Designing a minibinder against a DUF1488 family protein

The target was a DUF1488 family protein from Alphaproteobacteria.

Target sequence: MSEAQRLLAIAYPANVTIRGIRFAMLDLGDLVEILVTHVALDRVEAPGGGDYLERFEKHRATFERVANDKYVRGEIEDDGSIAVLPGDL

Starting binder sequence: DSLEDLIWKAKVVLNAIYYYIEALREARENGDPEEIRELRDQLRRLLPHARRLLEAAEEADDEDEEEEIEELIEFIRELIELIEDILRFFASN

The predicted pose of the binder on its target:
């Protein structure tokens, strides 16, 4: 079942990190950081030494939806961020 | 990298500001003062975030990147001033 839309997508650069791809969304002025782990990226597209940022952008809408659903359900990390894990996909 | 993280966060704040500028302009064109008030309240919530980011940049101490850190501090200060300017501009509308 799809959750209500709470997080707003805004145009901004995603960031490559050693843990995965980091981006942000807005909850009525509050910035929410989201991390998509490398393993989660591999889950939506076959694993490889490929460009994770390109894979992220290709599937951005999926990660934004998952992040929103986790945010609405209160599945928030201790630091206030949202982690998109392979189990979420 | 701490400096790379701070730069990214500053760009996120800038992009959020751009979103609110556009939304406020549209709300004013539509003659929707309640929407303007709501958008101003949301934009105001960026201030604590930007100020915490400024504090983090000011606490960064890396001799190898000192010039870049100073440029980042100035940039974040400009973001805070921009937010405050936008809030003042739309307060009279």
């Amino acid at each position: 079942m799809s959750e209500a839309q709470r997080l707003l997508a805004i145009a901004y650069p995603a960031n490559v990190t050693i843990r995965g791809i980091r981006f942000a969304m807005l909850d009525l002025g509050d910035l929410v950081e989201i991390l998509v782990t490398h393993v989660a990226l591999d889950r939506v597209e076959a694993p490889g030494g490929g460009d994770y940022l390109e894979r992220f952008e290709k599937h951005r809408a999926t990660f934004e939806r998952v992040a929103n659903d986790k945010y609405v359900r209160g599945e928030i990390e201790d630091d206030g961020s949202i982690a998109v894990l392979p189990g979420d996909l | 990298d701490s400096l790379e993280d701070l730069i990214w966060k500053a760009k996120v704040v800038l992009n959020a500001i751009y979103y609110y500028i556009e939304a406020l302009r549209e709300a004013r064109e539509n003659g929707d003062p309640e929407e303007i008030r709501e958008l101003r309240d949301q934009l105001r919530r960026l201030l604590p975030h930007a100020r915490r980011l400024l504090e983090a940049a000011e606490e960064a101490d890396d001799e190898d990147e000192e010039e870049e850190i100073e440029e980042l501090i100035e940039f974040i200060r400009e973001l805070i001033e921009l937010i405050e300017d936008i809030l003042r501009f739309f307060a009279s509308n």

All structures and binding outcomes described here were computed, not measured.

The first mutant changed the starting binder by W to F at position 8, K to Q at position 11 and V to I at position 12, all in helix 1. Predicted binding suffered. All three new residues touched target P13, but phenylalanine, lacking the indole NH, lost tryptophan's hydrogen bond to that residue's backbone. The starting design remained the incumbent, the best so far and the parent of the next mutant.

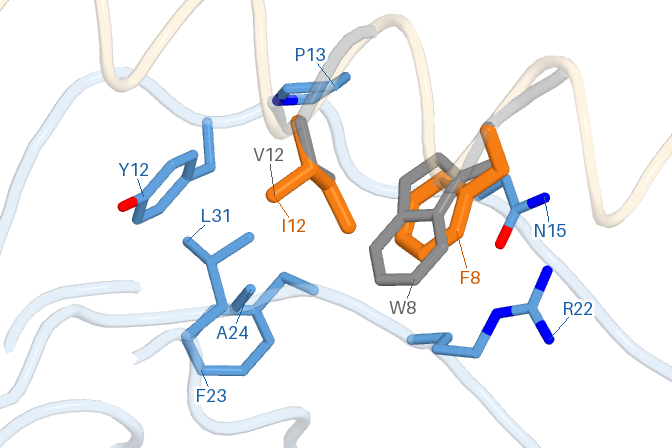
W to F at position 8 and V to I at position 12 near target P13 and A24, with old side chains gray, new ones orange and target residues blue. Dashes in these pictures mark polar contacts in a single prediction; the text counts only contacts that most of the models share.

With W to F at position 8, E to G at position 78 and S to N at position 92, the binder was predicted to underperform the incumbent. Binder F8 lost the hydrogen bond to target P13 and the contact with target E33. The other sites lay outside the interface, although glycine may have destabilized helix 3.

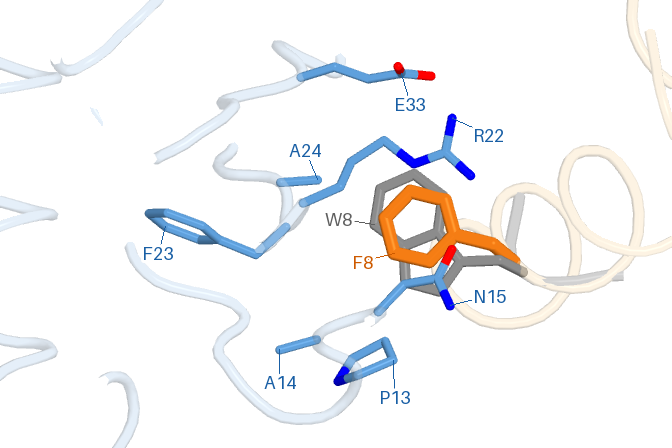
W to F at position 8, beside target P13, R22 and E33.

Combining K to R at position 9, N to R at position 15 and Q to M at position 42 brought a loss in computed affinity. Binder R9 kept the salt bridge to target E33 but approached the like charge of target R22. Binder R15 traded target A11 for I10, while binder M42, in helix 2, still met target L28. No single cause could be isolated.

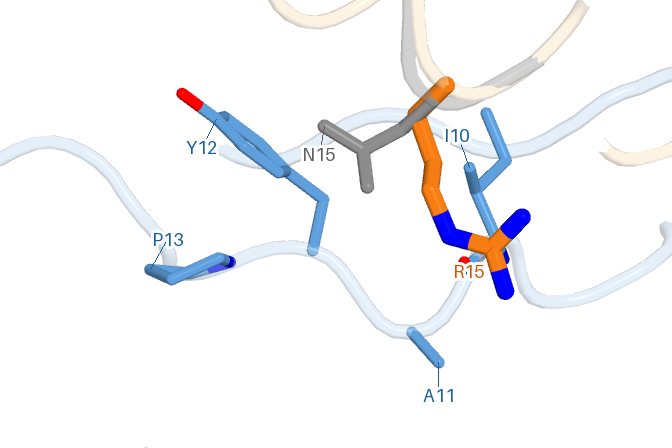
N to R at position 15, near target I10, A11 and Y12.

The mutant with D to E at position 5, K to Y at position 9 and L to R at position 46 lost much of its predicted affinity. No reliable complex emerged. Tyrosine could not reproduce the salt bridge from binder K9 to target E33, and arginine put a charge where binder L46 had rested against hydrophobic target L31.

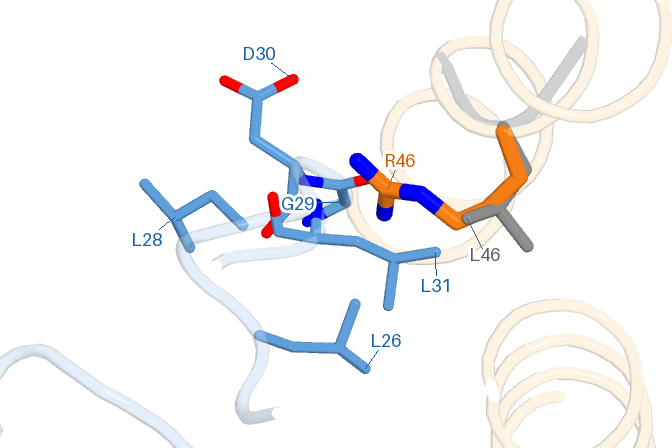
L to R at position 46, overlaid on the incumbent's pose near target L26 and L31.

The replacements K to N at position 9, Q to H at position 42 and R to Q at position 45 left the modelled hold far looser. Short, neutral binder N9 lost the salt bridge to target E33. Binder H42 still touched target L28, but the hydrogen bonds from binder positions 45 and 8 to the target backbone at L28 and P13 disappeared.

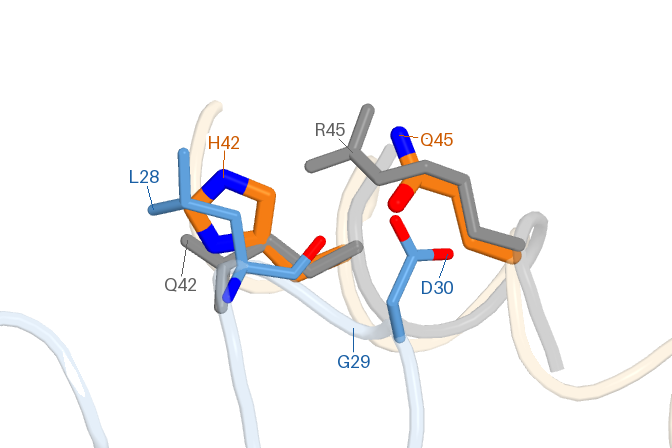
R to Q at position 45 and Q to H at position 42, beside target L28 and G29.

In the mutant carrying N to S at position 15, A to L at position 16 and Y to A at position 19, the predicted interaction was greatly weakened. Its placement was uncertain. The smaller residues may have given up packing against target Y12 and L8, while leucine may have crowded target L26.

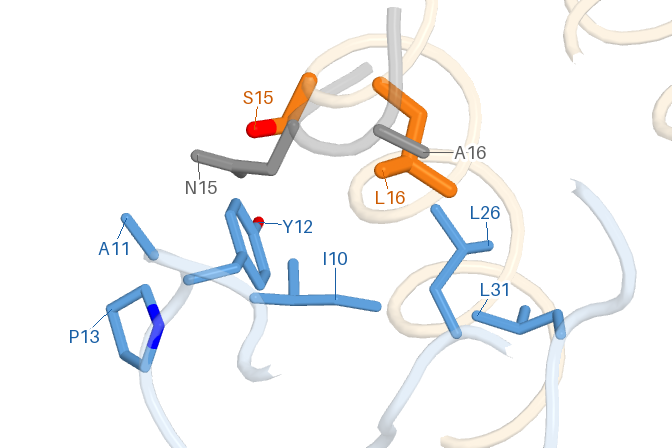
A to L at position 16 and N to S at position 15, near target Y12 and L26.

After N to V at position 15, Q to I at position 42 and R to K at position 45, predicted binding suffered badly. Binder V15 lost target A11, and binder K45 made no hydrogen bond to target L28, although binder I42 still touched that leucine. Binder L46 left target L31 and binder H49 reached target D30, suggesting that helix 2 had shifted.

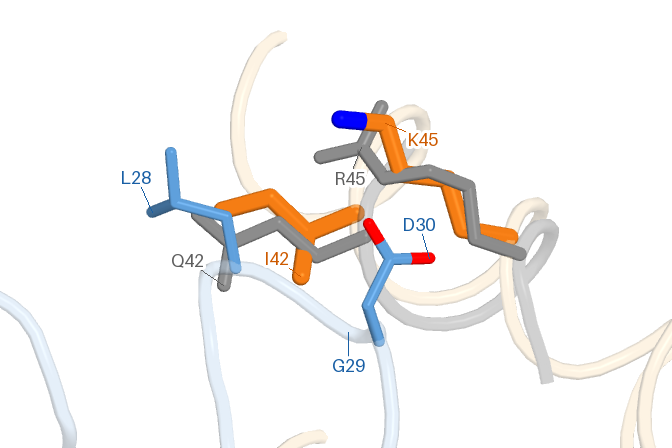
R to K at position 45 and Q to I at position 42, beside target L28 and D30.

With D to Q at position 5, Q to V at position 42 and L to T at position 46, the binder was predicted to fall far short of the incumbent. It had no dependable pose. Glutamine removed the charge that had paired with target R22, and the smaller, beta-branched residues probably covered target L28 and L31 less well.

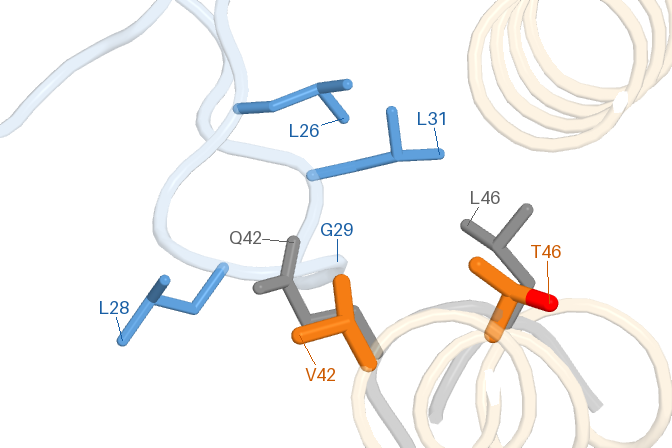
L to T at position 46 and Q to V at position 42, near target L28 and L31.

Together, D to Y at position 5, N to I at position 15 and A to E at position 16 gave a large loss in computed affinity. The bound arrangement was unresolved. Plausible costs were losing the acidic partner of target R22 and forcing a carboxylate against nonpolar target L26.

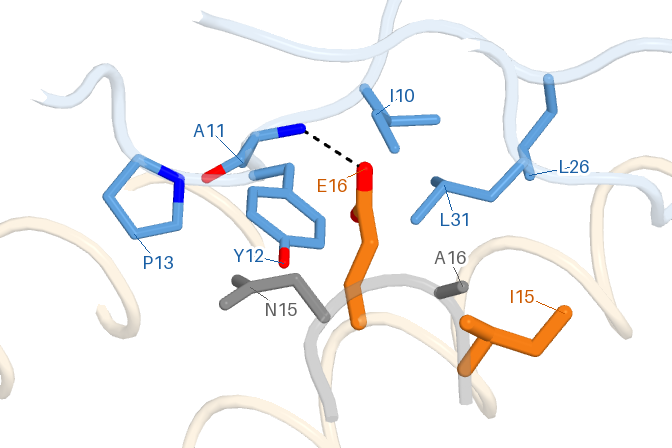
A to E at position 16 and N to I at position 15, near target Y12 and L26.

The mutant with V to E at position 13, N to G at position 15 and Y to D at position 19 dropped sharply in predicted affinity. It could not be placed reliably. Acids replaced residues that had grazed target L31 and leaned on target L8, both hydrophobic, and glycine may have loosened helix 1.

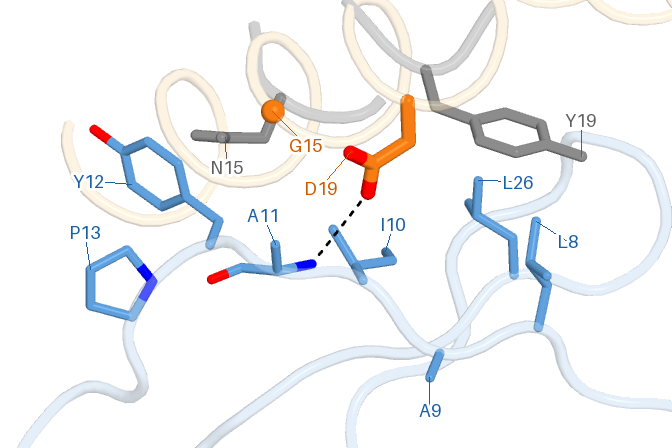
Y to D at position 19 and N to G at position 15, near target L8 and Y12.

Introducing W to F at position 8, R to Q at position 25 and P to R at position 33 left the modelled grip looser. Binder F8 had a backbone hydrogen bond with target Y12, but the bond to target P13 was gone, as was the salt bridge from binder K9 to target E33. The other two sites made no lasting target contact.

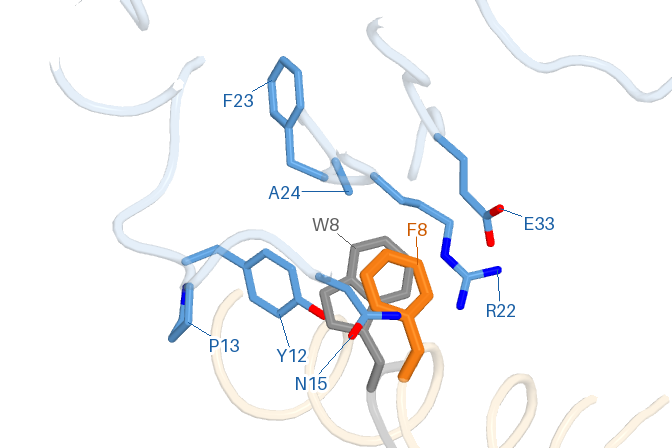
W to F at position 8, among target Y12, P13 and E33.

In the mutant bearing D to A at position 5, V to Y at position 12 and Y to I at position 20, the predicted interaction was severely weakened. No trustworthy binding geometry was found. Tyrosine was probably too bulky for valine's place against target A24 and L31. Neither of the other new side chains could supply the former polar contacts, a salt bridge to target R22 and a hydrogen bond to the backbone of target G29.

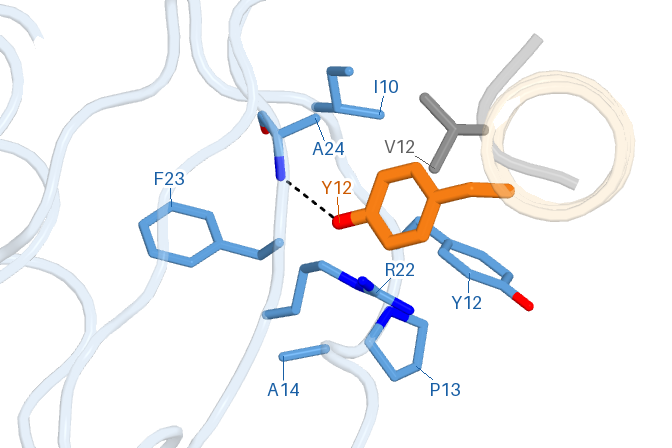
V to Y at position 12, near target P13, F23 and A24.

After N to H at position 15, P to R at position 33 and H to N at position 49, predicted binding was essentially unaffected. Binder H15 gained a hydrogen bond to the backbone of target A11, whereas binder N49 only brushed target G29 and L31, losing histidine's packing on the latter. Binder R33 lay outside the interface. The effects may have cancelled, and the incumbent stayed.

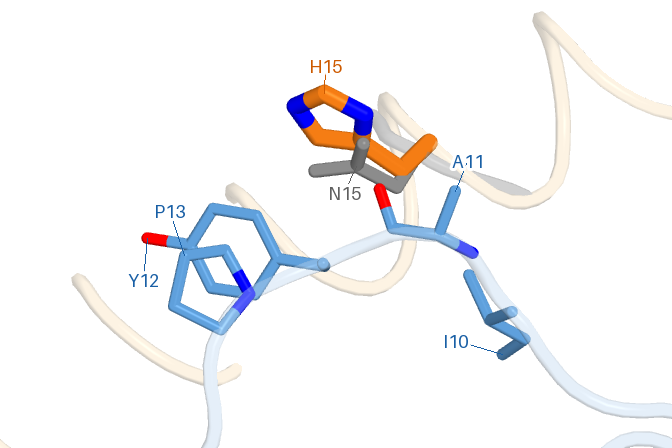
N to H at position 15, beside target A11 and Y12.

With E to L at position 4, Y to F at position 19 and Q to L at position 42, the binder was predicted to bind far more weakly than the incumbent. Binder L4 lost a glancing contact with target N15, binder F19 met target L26 as well as L8, and binder L42 stayed on target L28. Elsewhere, binder Y20 gained a hydrogen bond to the backbone of target L28, but binder W8 and R45 lost theirs to target P13 and L28. Those indirect losses may have outweighed the additions.

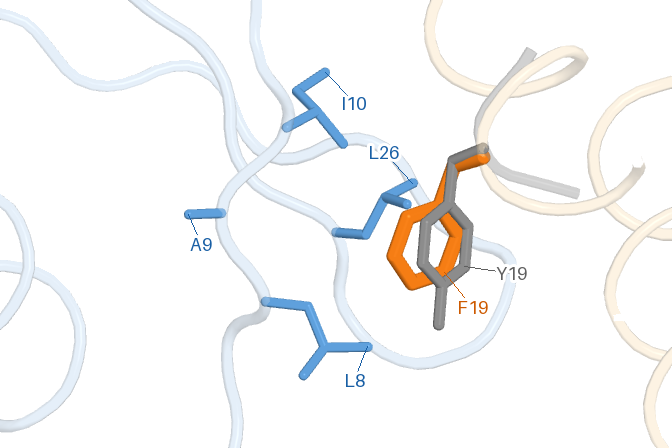
Y to F at position 19, near target L8 and L26.

Combining W to E at position 8, V to F at position 13 and Q to L at position 42 produced a steep loss in computed affinity. The modelled complex was too uncertain to interpret. Glutamate probably could not replace the broad ring that had lain against target N15, R22 and F23, and it may have been repelled by target E33.

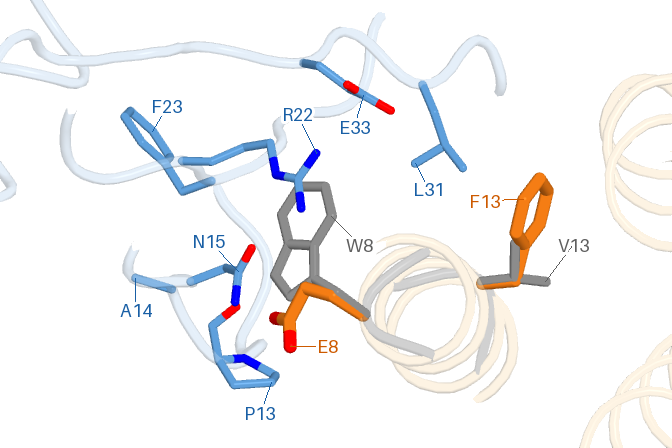
W to E at position 8 and V to F at position 13, overlaid on the incumbent's pose near target R22, L31 and E33.

The mutant with K to R at position 9, Y to R at position 19 and R to K at position 45 gained predicted affinity. Binder R19 still lay against target L8 and added a hydrogen bond to the backbone of target A9, as suits a long side chain with a polar tip. Binder K45 kept the hydrogen bond to target L28 and formed a salt bridge with target D30. Binder R9 remained paired with target E33 despite nearby target R22. Because the same replacements at positions 9 and 45 had appeared in less favored mutants, binder R19 was a plausible contributor, though it was never tested alone. All three passed into the new incumbent.

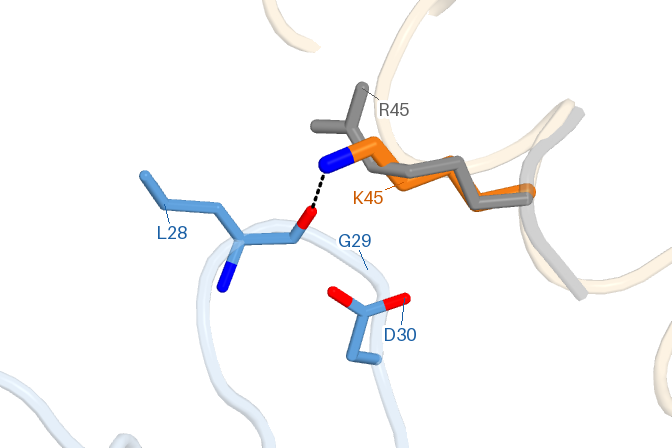
R to K at position 45, beside target L28, G29 and D30.

On this background, W to F at position 8, K to Q at position 11 and K to R at position 45 left the modelled hold tighter. Binder positions 8 and 11 exchanged contact with target Y12 for target P13, which binder V12 now also reached. The restored binder R45 kept lysine's contacts, including the salt bridge to target D30. The incumbent's W8 already lacked its hydrogen bond to target P13, so phenylalanine may have cost less here than in its three earlier appearances. This mutant became the incumbent.

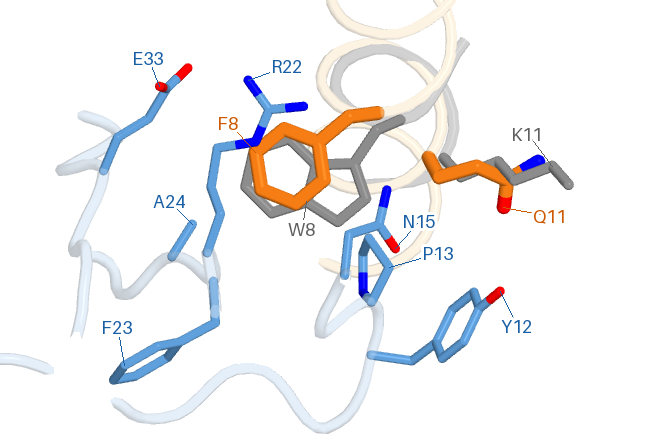
W to F at position 8 and K to Q at position 11, near target Y12, P13 and R22.

In the mutant carrying V to I at position 12, R to Y at position 19 and E to R at position 74, the predicted interaction was greatly weakened. Binder I12 lost contact with target P13. Binder Y19 touched target L8, I10 and L26 but gave up the hydrogen bond to target A9, while binder R74 had no steady partner on the target. Either lost contact could have mattered, and the incumbent was retained.

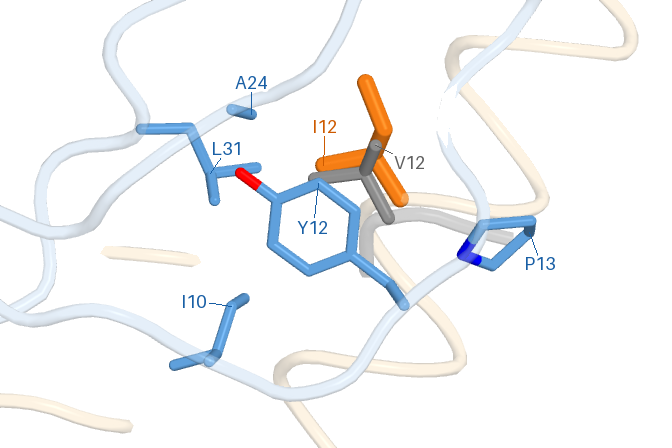
V to I at position 12, near target P13, A24 and L31.

The best design overall was therefore the seventeenth mutant, which had a confidently modelled interface and was predicted to outbind the start. It carried W to F at position 8, K to R at position 9, K to Q at position 11 and Y to R at position 19.

Final binder sequence: DSLEDLIFRAQVVLNAIYRYIEALREARENGDPEEIRELRDQLRRLLPHARRLLEAAEEADDEDEEEEIEELIEFIRELIELIEDILRFFASN

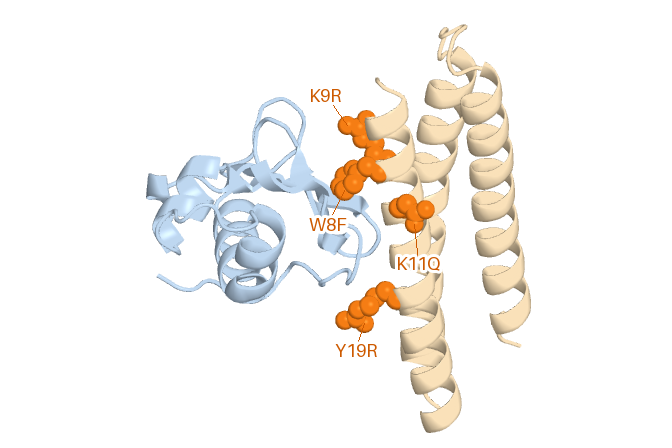
The whole final complex, with the target pale blue, the binder pale orange and the side chains that differ from the start as orange spheres.

The predictions favored a binder that covered the target's nonpolar strand and loop residues with two helices. In helix 1, this meant an aromatic ring at position 8 against target P13, N15, R22 and F23, valine at position 12 against target P13, A24 and L31, and alanine at position 16 against target L26. Neutral polar residues at positions 11 and 15 met target P13 and Y12. In helix 2, binder Q42 covered target L28, while binder L46 and H49 covered target L31.

Around this core, the predictions favored complementary charges: an acid at binder position 5 for target R22, and bases at positions 9 and 45 for target E33 and D30. They also favored side chains able to hydrogen bond to the target's loop backbone, with binder R19, Y20 and R45 reaching target A9, G29 and L28. They disfavored mutants that removed those charges, enlarged positions 12 or 16, put acids at positions 8, 13, 16 or 19, or made position 46 polar. Since every mutant carried three replacements, these preferences were inferred from combinations, and the value of any one replacement could depend on its neighbors.